The target was a CoA-binding domain-containing protein, or possibly one domain of it, with this sequence: MSAEFADQDVIRRLLNESRTWAFVGLGDNPAREVYDQARLMRQRGKRIIPVHPAAREVLGEKGYASLADVPDASEIDVVGVYRRAAHAGAAVDEAIAVGAKAVWLPLQVIDEAAARRARAAGLDVVMDRCPAVEWALRR

The starting design was a minibinder of 68 residues: SEEERRKAEAREARERLVARARAGDEYVKLALEFALRQLAEHMSEEELDSDQRRFRDEAKRVLAGEDQ

A model of the two together, with the target as the first chain:
């Protein structure tokens, strides 16, 4: 596999060393993949920040309507972009604008142009990979 | 409607995932195994909708090597 945005050292560092993940697309629906991913990250000791237009509390964490609304957005280590591919680019650009340190586009969310913009802006980028699978592979 | 669009998007994403696994993508097969475990953990048979049941059945067949 020669995915440009699946560097194993980057993935390992983001999984092991990150402290704060914002999940764009995380609402209060336990049937959604993003909910399970956030729950697992919280179980691993990460702070999670739900980001969804409804701004609902999720998993006991205060939610925000956008990344720009997060008071300490520049401290976000990883922005998980749980939006369909047509909307992923806007979320990536917002992550760049707020100064987040990395973006993670999960499995099936592919926007190469946005990924290249984020990398050019100095962010770490992972694309088309599942955080839970990557975690499991390293246990 | 927005709800209908979201359901169609989820269905299409699941279909692409299964197709990638059927084509031999080993990473995606691991993702399917994980998705099946999560579904079984959180949902009884009675709670699954038709899209979820179809996904479960197709994913199980692909992982077992029983179809394409």
């Amino acid at each position: 596999m020669s995915a440009e945005f699946a560097d194993q050292d980057v993935i390992r560092r983001l999984l092991n060393e990150s402290r704060t993940w914002a999940f764009v697309g995380l609402g209060d629906n336990p049937a959604r993949e993003v909910y399970d991913q956030a729950r697992l990250m919280r179980q691993r000791g990460k702070r999670i920040i739900p980001v969804h237009p409804a701004a609902r509390e999720v998993l006991g964490e205060k939610g925000y309507a956008s990344l720009a609304d997060v008071p300490d957005a520049s401290e976000i280590d990883v922005v998980g972009v749980y939006r369909r591919a047509a909307h992923a680019g806007a979320a990536v650009d917002e992550a760049i604008a707020v100064g987040a340190k990395a973006v993670w586009l999960p499995l099936q969310v592919i926007d190469e142009a946005a990924a290249r913009r984020a990398r050019a802006a100095g962010l770490d980028v992972v694309m088309d990979r599942c955080p839970a699978v990557e975690w499991a592979l390293r246990r | 409607s927005e709800e209908e669009r979201r359901k169609a998007e989820a269905r299409e994403a699941r279909e692409r995932l299964v197709a990638r696994a059927r084509a031999g993508d080993e990473y995606v097969k691991l993702a399917l195994e994980f998705a099946l475990r999560q579904l079984a953990e959180h949902m009884s048979e009675e709670e699954l909708d038709s899209d979820q049941r179809r996904f479960r059945d197709e994913a199980k067949r692909v992982l077992a090597g029983e179809d394409q």

At the site, two binder helices met two kinds of surface. The first helix lay along target loops bearing Arg32, Arg84, Leu107, Gln108 and Asp128. The second rested mainly on target helices, where the nonpolar Leu40, Ala132, Val133 and Leu137 were joined by the acidic Asp36 and Glu134. All structures and outcomes here came from computation, and none from measurement.

The first variant put arginine in place of the binder's Tyr27 and phenylalanine in place of Gln38, both on the second helix. Tyr27 had nestled against the target's Leu107, Arg129, Val133, Glu134 and Leu137, hydrogen bonding to Glu134 and the backbone of Cys130. Gln38 had rested on the target's Asp36. The pair ranked worse than the start. No reliable pose emerged, perhaps because a flexible, charged arginine was a poor substitute for a ring among nonpolar neighbors.

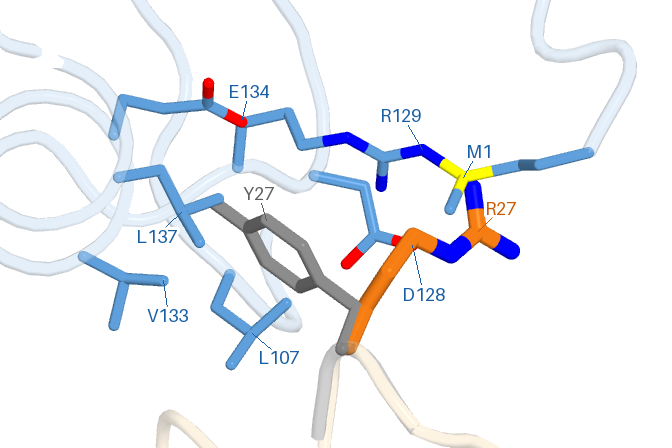
Arginine (orange) in place of Tyr27 (gray), overlaid on the earlier pose, with target residues including Leu107, Arg129 and Glu134 in blue. These views use one predicted model apiece and draw its polar contacts as dashes; some don't hold up in repeat predictions, and the text doesn't count them.

Next came leucine in place of Glu9, on the binder's first helix, and glutamine in place of Tyr27. Glu9 had formed a salt bridge with the target's Arg84, while Tyr27 had occupied the patch around target Val133. This variant underperformed in silico, and its placement was uncertain. Leucine could not pair with a charge and glutamine lacked an aromatic face, so either loss may have mattered.

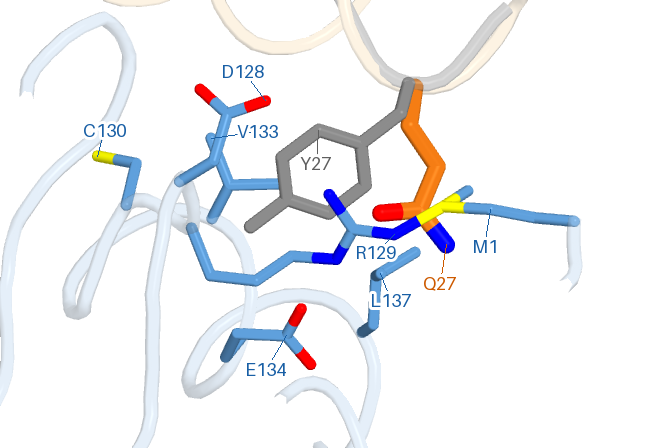
Glutamine in place of Tyr27, overlaid on the earlier pose near the target's Cys130, Val133 and Glu134.

Tyrosine in place of Glu9 was then paired with arginine in place of Gln38, changing the binder residues that had met the target's Arg84 and Asp36, respectively. The combination was predicted to be harmful. Arginine might in principle have paired with Asp36, but there was no trustworthy pose to show it, and giving up the Glu9 salt bridge was one plausible cost.

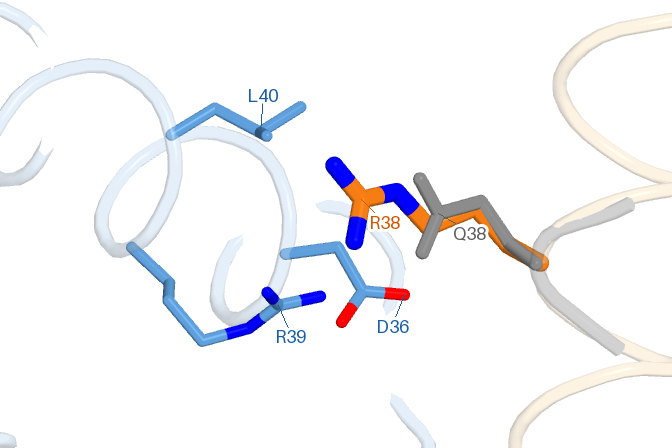
Arginine in place of Gln38, laid onto the earlier pose with the target's Asp36, Arg39 and Leu40.

Another variant had leucine in place of both Ala31 and Gln38 on the binder's second helix. Ala31 had only grazed the target's Leu107 and Val133, and Gln38 had leaned on its Asp36. The result ranked far worse than the start, with no well-defined complex. Crowding at position 31 was a possibility, although the two swaps could not be separated.

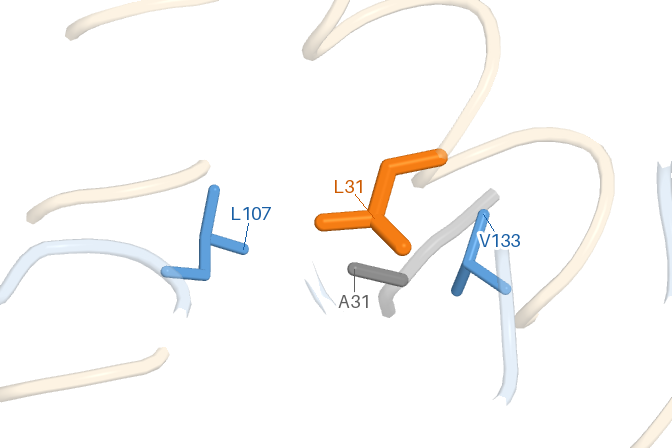
Leucine in place of Ala31, with the target's Leu107 and Val133.

Phenylalanine in place of Tyr27 came with valine in place of Ala31. Both old residues had touched the target's Leu107 and Val133, the alanine only lightly, and the tyrosine had also hydrogen bonded to target Cys130 and Glu134. These swaps were computed to be strongly unfavorable, and the binder could not be placed reliably. The missing hydroxyl, the branched bulk of valine, or both could have been responsible.

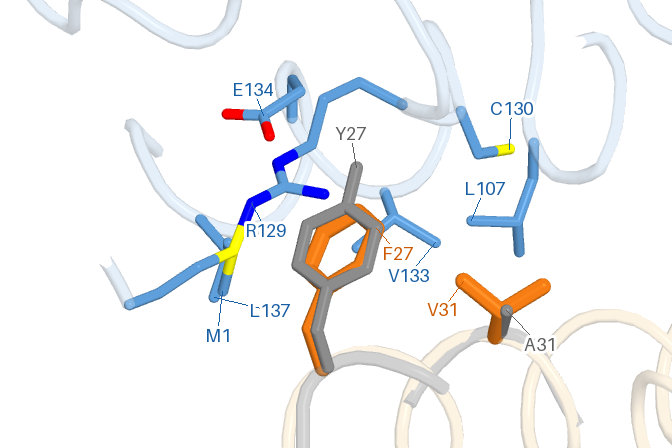
Phenylalanine in place of Tyr27 and valine in place of Ala31, overlaid on the earlier pose near the target's Leu107, Val133 and Glu134.

Arginine in place of Tyr27 returned, now with proline in place of Leu30. Both original binder residues had pressed against the target's Val133 and Leu137. The variant ranked worse and gave no dependable pose. Besides the loss of the ring, proline may have disturbed the second helix, since it lacks the amide hydrogen that a helical backbone uses for bonding.

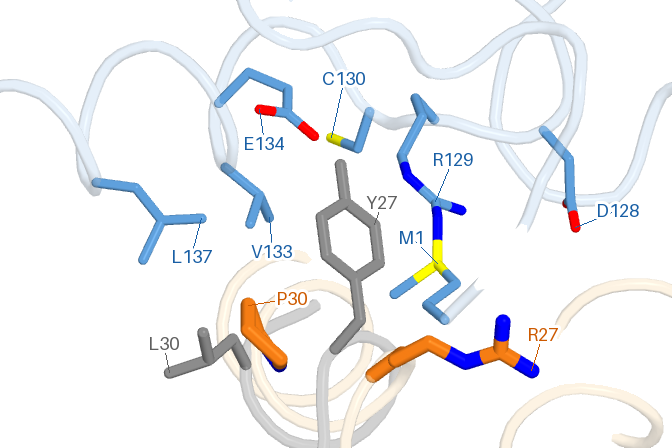
Arginine in place of Tyr27 and proline in place of Leu30, laid onto the earlier pose by the target's Val133, Glu134 and Leu137.

The next swaps were glycine in place of Arg20 and isoleucine in place of Ala31. From the binder's first helix, Arg20 had made a salt bridge to the target's Asp128, while Ala31 had brushed target Leu107 and Val133. Together the swaps were predicted to destabilize the complex greatly, and its geometry was left unresolved. A lost charge pair, a floppier helix and added bulk were all possible causes.

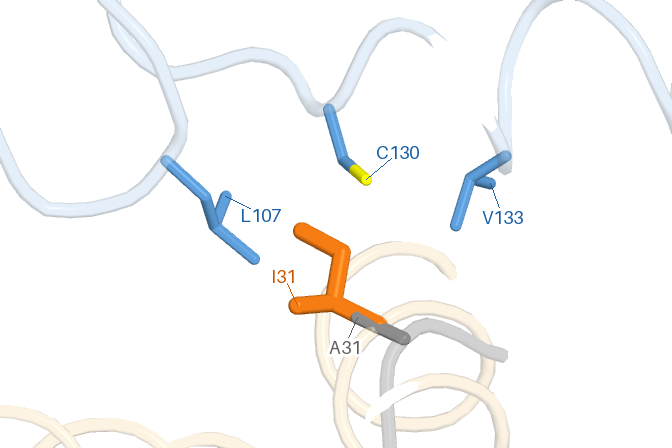
Isoleucine in place of Ala31, overlaid on the earlier pose with the target's Leu107, Cys130 and Val133.

Lysine then went in place of both Ala10, on the binder's first helix, and His42, on its second. Ala10 had made no consistent contact, and His42 had just reached the target's Arg39. This variant outperformed the start in silico by a wide margin and became the best design so far, with both lysines carried forward. Lys10 skimmed the target's Ala31, and Lys42 sat near the target's Arg39, another positive charge. Those contacts did not explain the gain.

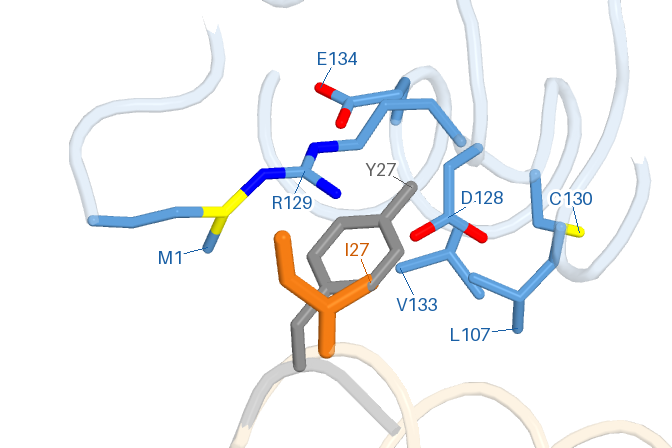
Isoleucine in place of Tyr27, overlaid on the earlier pose near the target's Leu107, Val133 and Glu134.



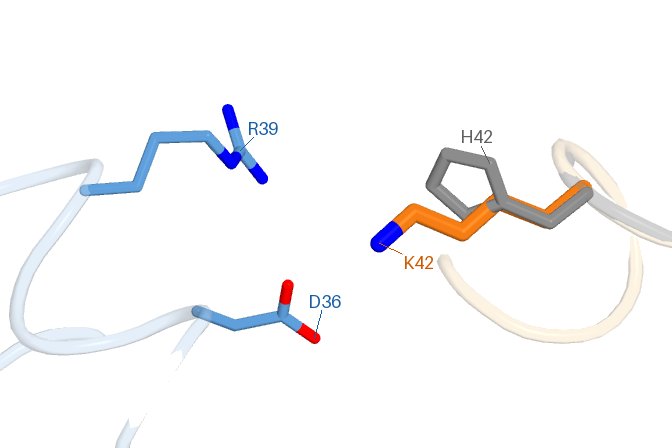
Lysine in place of His42, with the old binder laid onto the new pose by the target's Asp36 and Arg39.

Just before that lysine variant, the start had also received tryptophan in place of Glu9 and isoleucine in place of Tyr27, the partners of the target's Arg84 and Glu134. That pair ranked worse than the start and had no clear pose, plausibly because neither new side chain could reproduce the old polar bonds.

The design with both lysines next received tyrosine in place of Phe34, a second-helix residue that by then lay against the target's Ala132, Val133 and Ala136. The swap was predicted to be helpful and joined the best design so far. Tyr34 covered the same residues. Its hydroxyl may have suited the edge of this nonpolar patch, but no new hydrogen bond to the target accounted for the improvement.

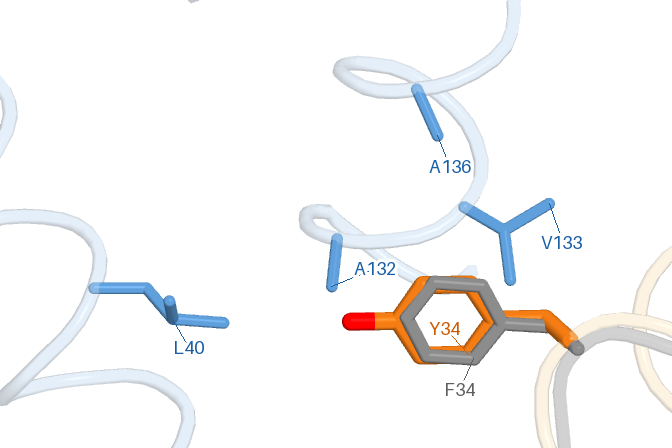
Tyrosine in place of Phe34, with the target's Leu40, Ala132, Val133 and Ala136.

On the binder's first helix, alanine in place of Lys10 was combined with proline in place of Arg16. The old residues had made only glancing contact with the target's Ala31 and Gln108, respectively. The variant ranked far worse than the best design so far and lacked a credible pose. Proline may have distorted the helix, though removing the lysine could also have contributed.

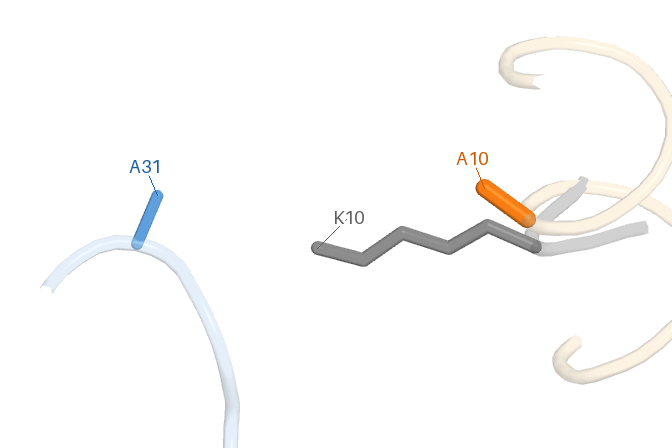
Alanine in place of Lys10, laid onto the earlier pose with the target's Ala31.

Then came tryptophan in place of Tyr27 and glutamine in place of Lys42. Tyr27 had still been hydrogen bonded to the target's Cys130 and Glu134, and Lys42 had been near its Arg39. The pair was computed to be highly unfavorable. The binder adopted a different pose, with Trp27 against the target's Gln43 and Gln42 grazing its Leu107. The larger ring may not have fitted where tyrosine had, but its effect was not isolated.

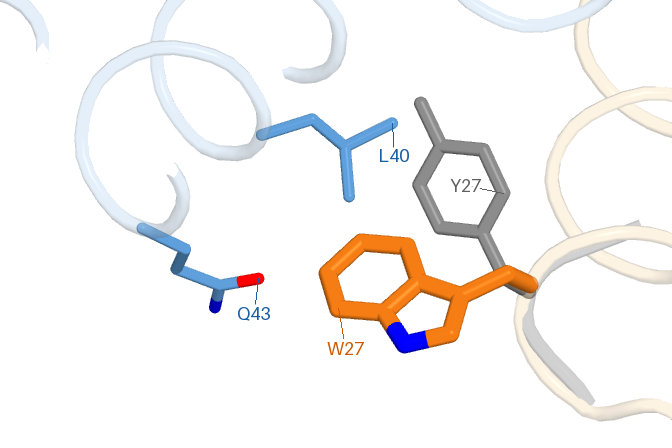
Tryptophan in place of Tyr27, with the old binder laid onto the new pose near the target's Leu40 and Gln43.

A single swap put lysine in place of Arg20, the binder's salt-bridge partner for target Asp128. It underperformed severely in silico. The pose changed, and Lys20 paired with the target's Asp36 instead. Positive charge alone was apparently insufficient, and the original pairing may have needed arginine's longer reach and flat guanidinium group.

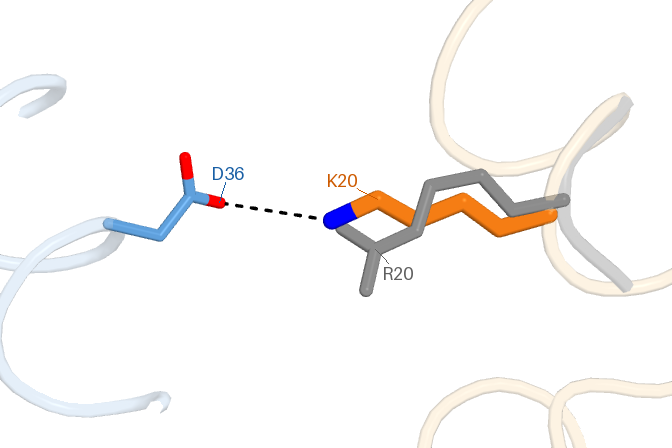
Lysine in place of Arg20, with the old binder laid onto the new pose beside the target's Asp36.

Isoleucine in place of the binder's Ala31 was then tried alone, where alanine had lightly touched the target's Leu107 and Val133. It ranked worse than the best design so far. Ile31 made fuller contact with both, but binder Tyr34 lost target Ala132, and binder Arg6 and Lys42 no longer lay near target Arg32 and Arg39. The extra bulk probably nudged the binder out of position, consistent with every earlier variant that enlarged this residue.

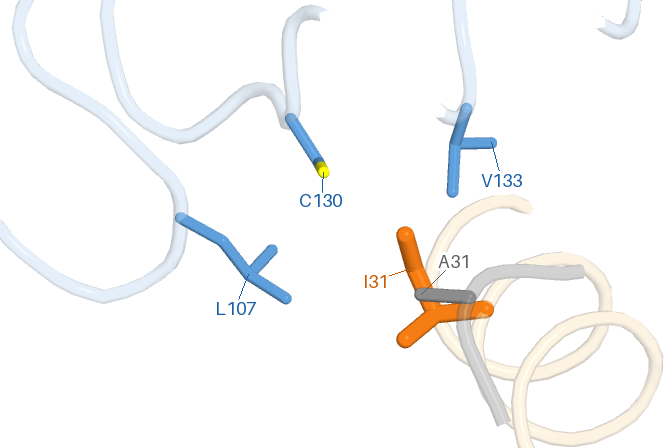
Isoleucine in place of Ala31, with the target's Leu107, Cys130 and Val133.

Tyrosine in place of Arg6 was paired with methionine in place of Tyr34. Arg6, on the binder's first helix, had lain against the target's Arg32 despite their like charges, and Tyr34 had covered target Ala132, Val133 and Ala136. This was predicted to be very harmful. In an altered pose, Tyr6 met the target's Met1 and Ala3, while Met34 met its Glu33, Asp36, Gln37, Leu40 and Ala132. The ring at position 34 may have helped hold the earlier orientation.

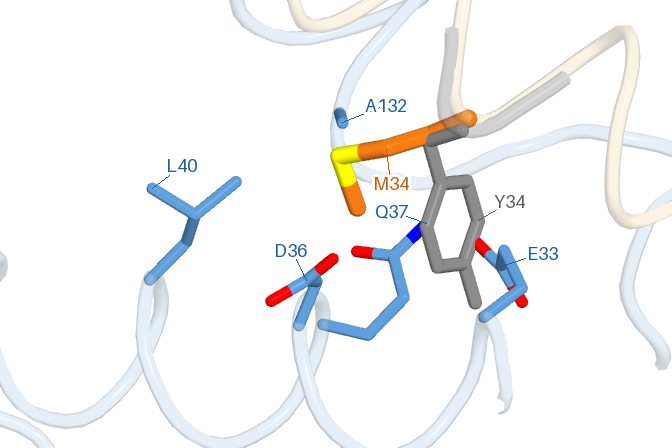
Methionine in place of Tyr34, with the old binder laid onto the new pose by the target's Glu33, Asp36, Gln37, Leu40 and Ala132.

Another variant carried phenylalanine in place of Leu17 and arginine in place of Lys42. Leu17, on the first helix, had rested on the target's Leu107 and Gln108, with a backbone hydrogen bond to the latter, and Lys42 had neighbored target Arg39. The swaps were predicted to be harmless, ranking about the same, and were not kept. Phe17 retained Leu107 and the hydrogen bond but lost the packing against Gln108. Arg42 gained a salt bridge to target Asp36 while staying near Arg39. Small gains and losses may have cancelled.

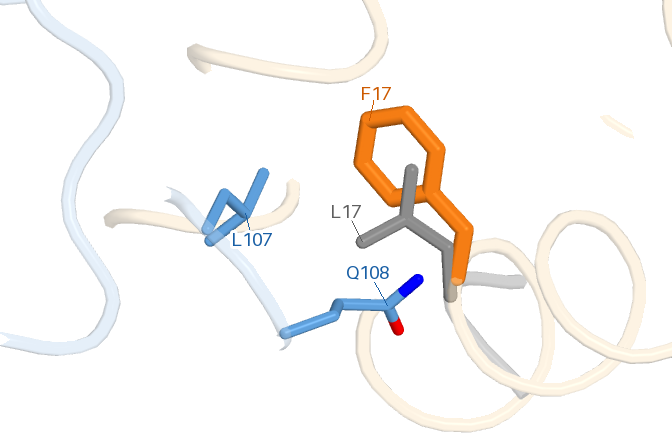
Phenylalanine in place of Leu17, with the target's Leu107 and Gln108.

Tyrosine in place of Arg6 appeared again, with aspartate in place of Glu45. Arg6 had contacted the target's Arg32, whereas Glu45, in a binder loop, had no lasting target partner. The variant ranked better, and both swaps entered the best design so far. Tyr6 lay against Arg32, Asp45 stayed unengaged, and the binder's Glu3 and Lys10 gained salt bridges to the target's Arg32 and Glu33, respectively. Relief of charge repulsion was a plausible reason, which would point to methionine as the trouble in the earlier Tyr6 variant, though none of these swaps was tested alone.

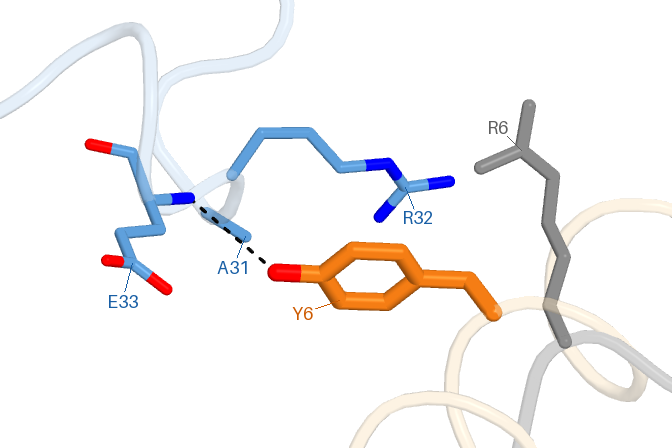
Tyrosine in place of Arg6, with the target's Ala31, Arg32 and Glu33.

That design received alanine in place of Arg20, which had kept its salt bridge to the target's Asp128. The swap was predicted to destabilize the complex severely, and no reliable pose remained. As with lysine, the likely cause was the loss of a pairing particularly suited to arginine.

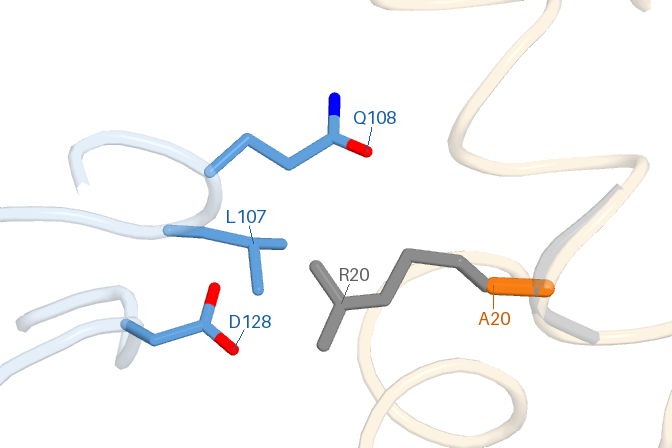
Alanine in place of Arg20, overlaid on the earlier pose near the target's Leu107, Gln108 and Asp128.

The best design overall carried Tyr6, Lys10, Tyr34, Lys42 and Asp45. It ranked far better than the start, with a confidently predicted interface, and had this sequence: SEEERYKAEKREARERLVARARAGDEYVKLALEYALRQLAEKMSDEELDSDQRRFRDEAKRVLAGEDQ

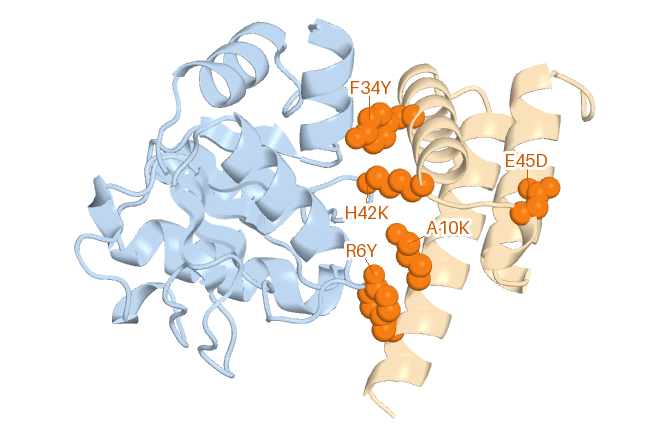
The whole final complex, with the target pale blue, the binder pale orange and the side chains that differ from the start as orange spheres.

On the binder's first helix, the predictions most clearly favored arginine at position 20, facing the target's Asp128. They accepted leucine or phenylalanine at 17 against target Leu107, with backbone hydrogen bonds from positions 13 and 17 to target Gln108. The preferred design also had an uncharged ring at 6 against target Arg32, and complementary charges at Glu3, Glu9 and Lys10 for the target's Arg32, Arg84 and Glu33, although their individual worth was not established.

On the second helix, the predictions favored tyrosine at 27 for both packing and hydrogen bonding, though its replacements always came with another swap. They also favored a small alanine at 31 and tyrosine at 34 over the target's Ala132, Val133 and Ala136, with Leu30 retained against target Leu137. What they argued against was replacing the binder's Arg20 or Tyr27, even with a similar residue, adding bulk at 31 and, more tentatively, putting proline in either helix.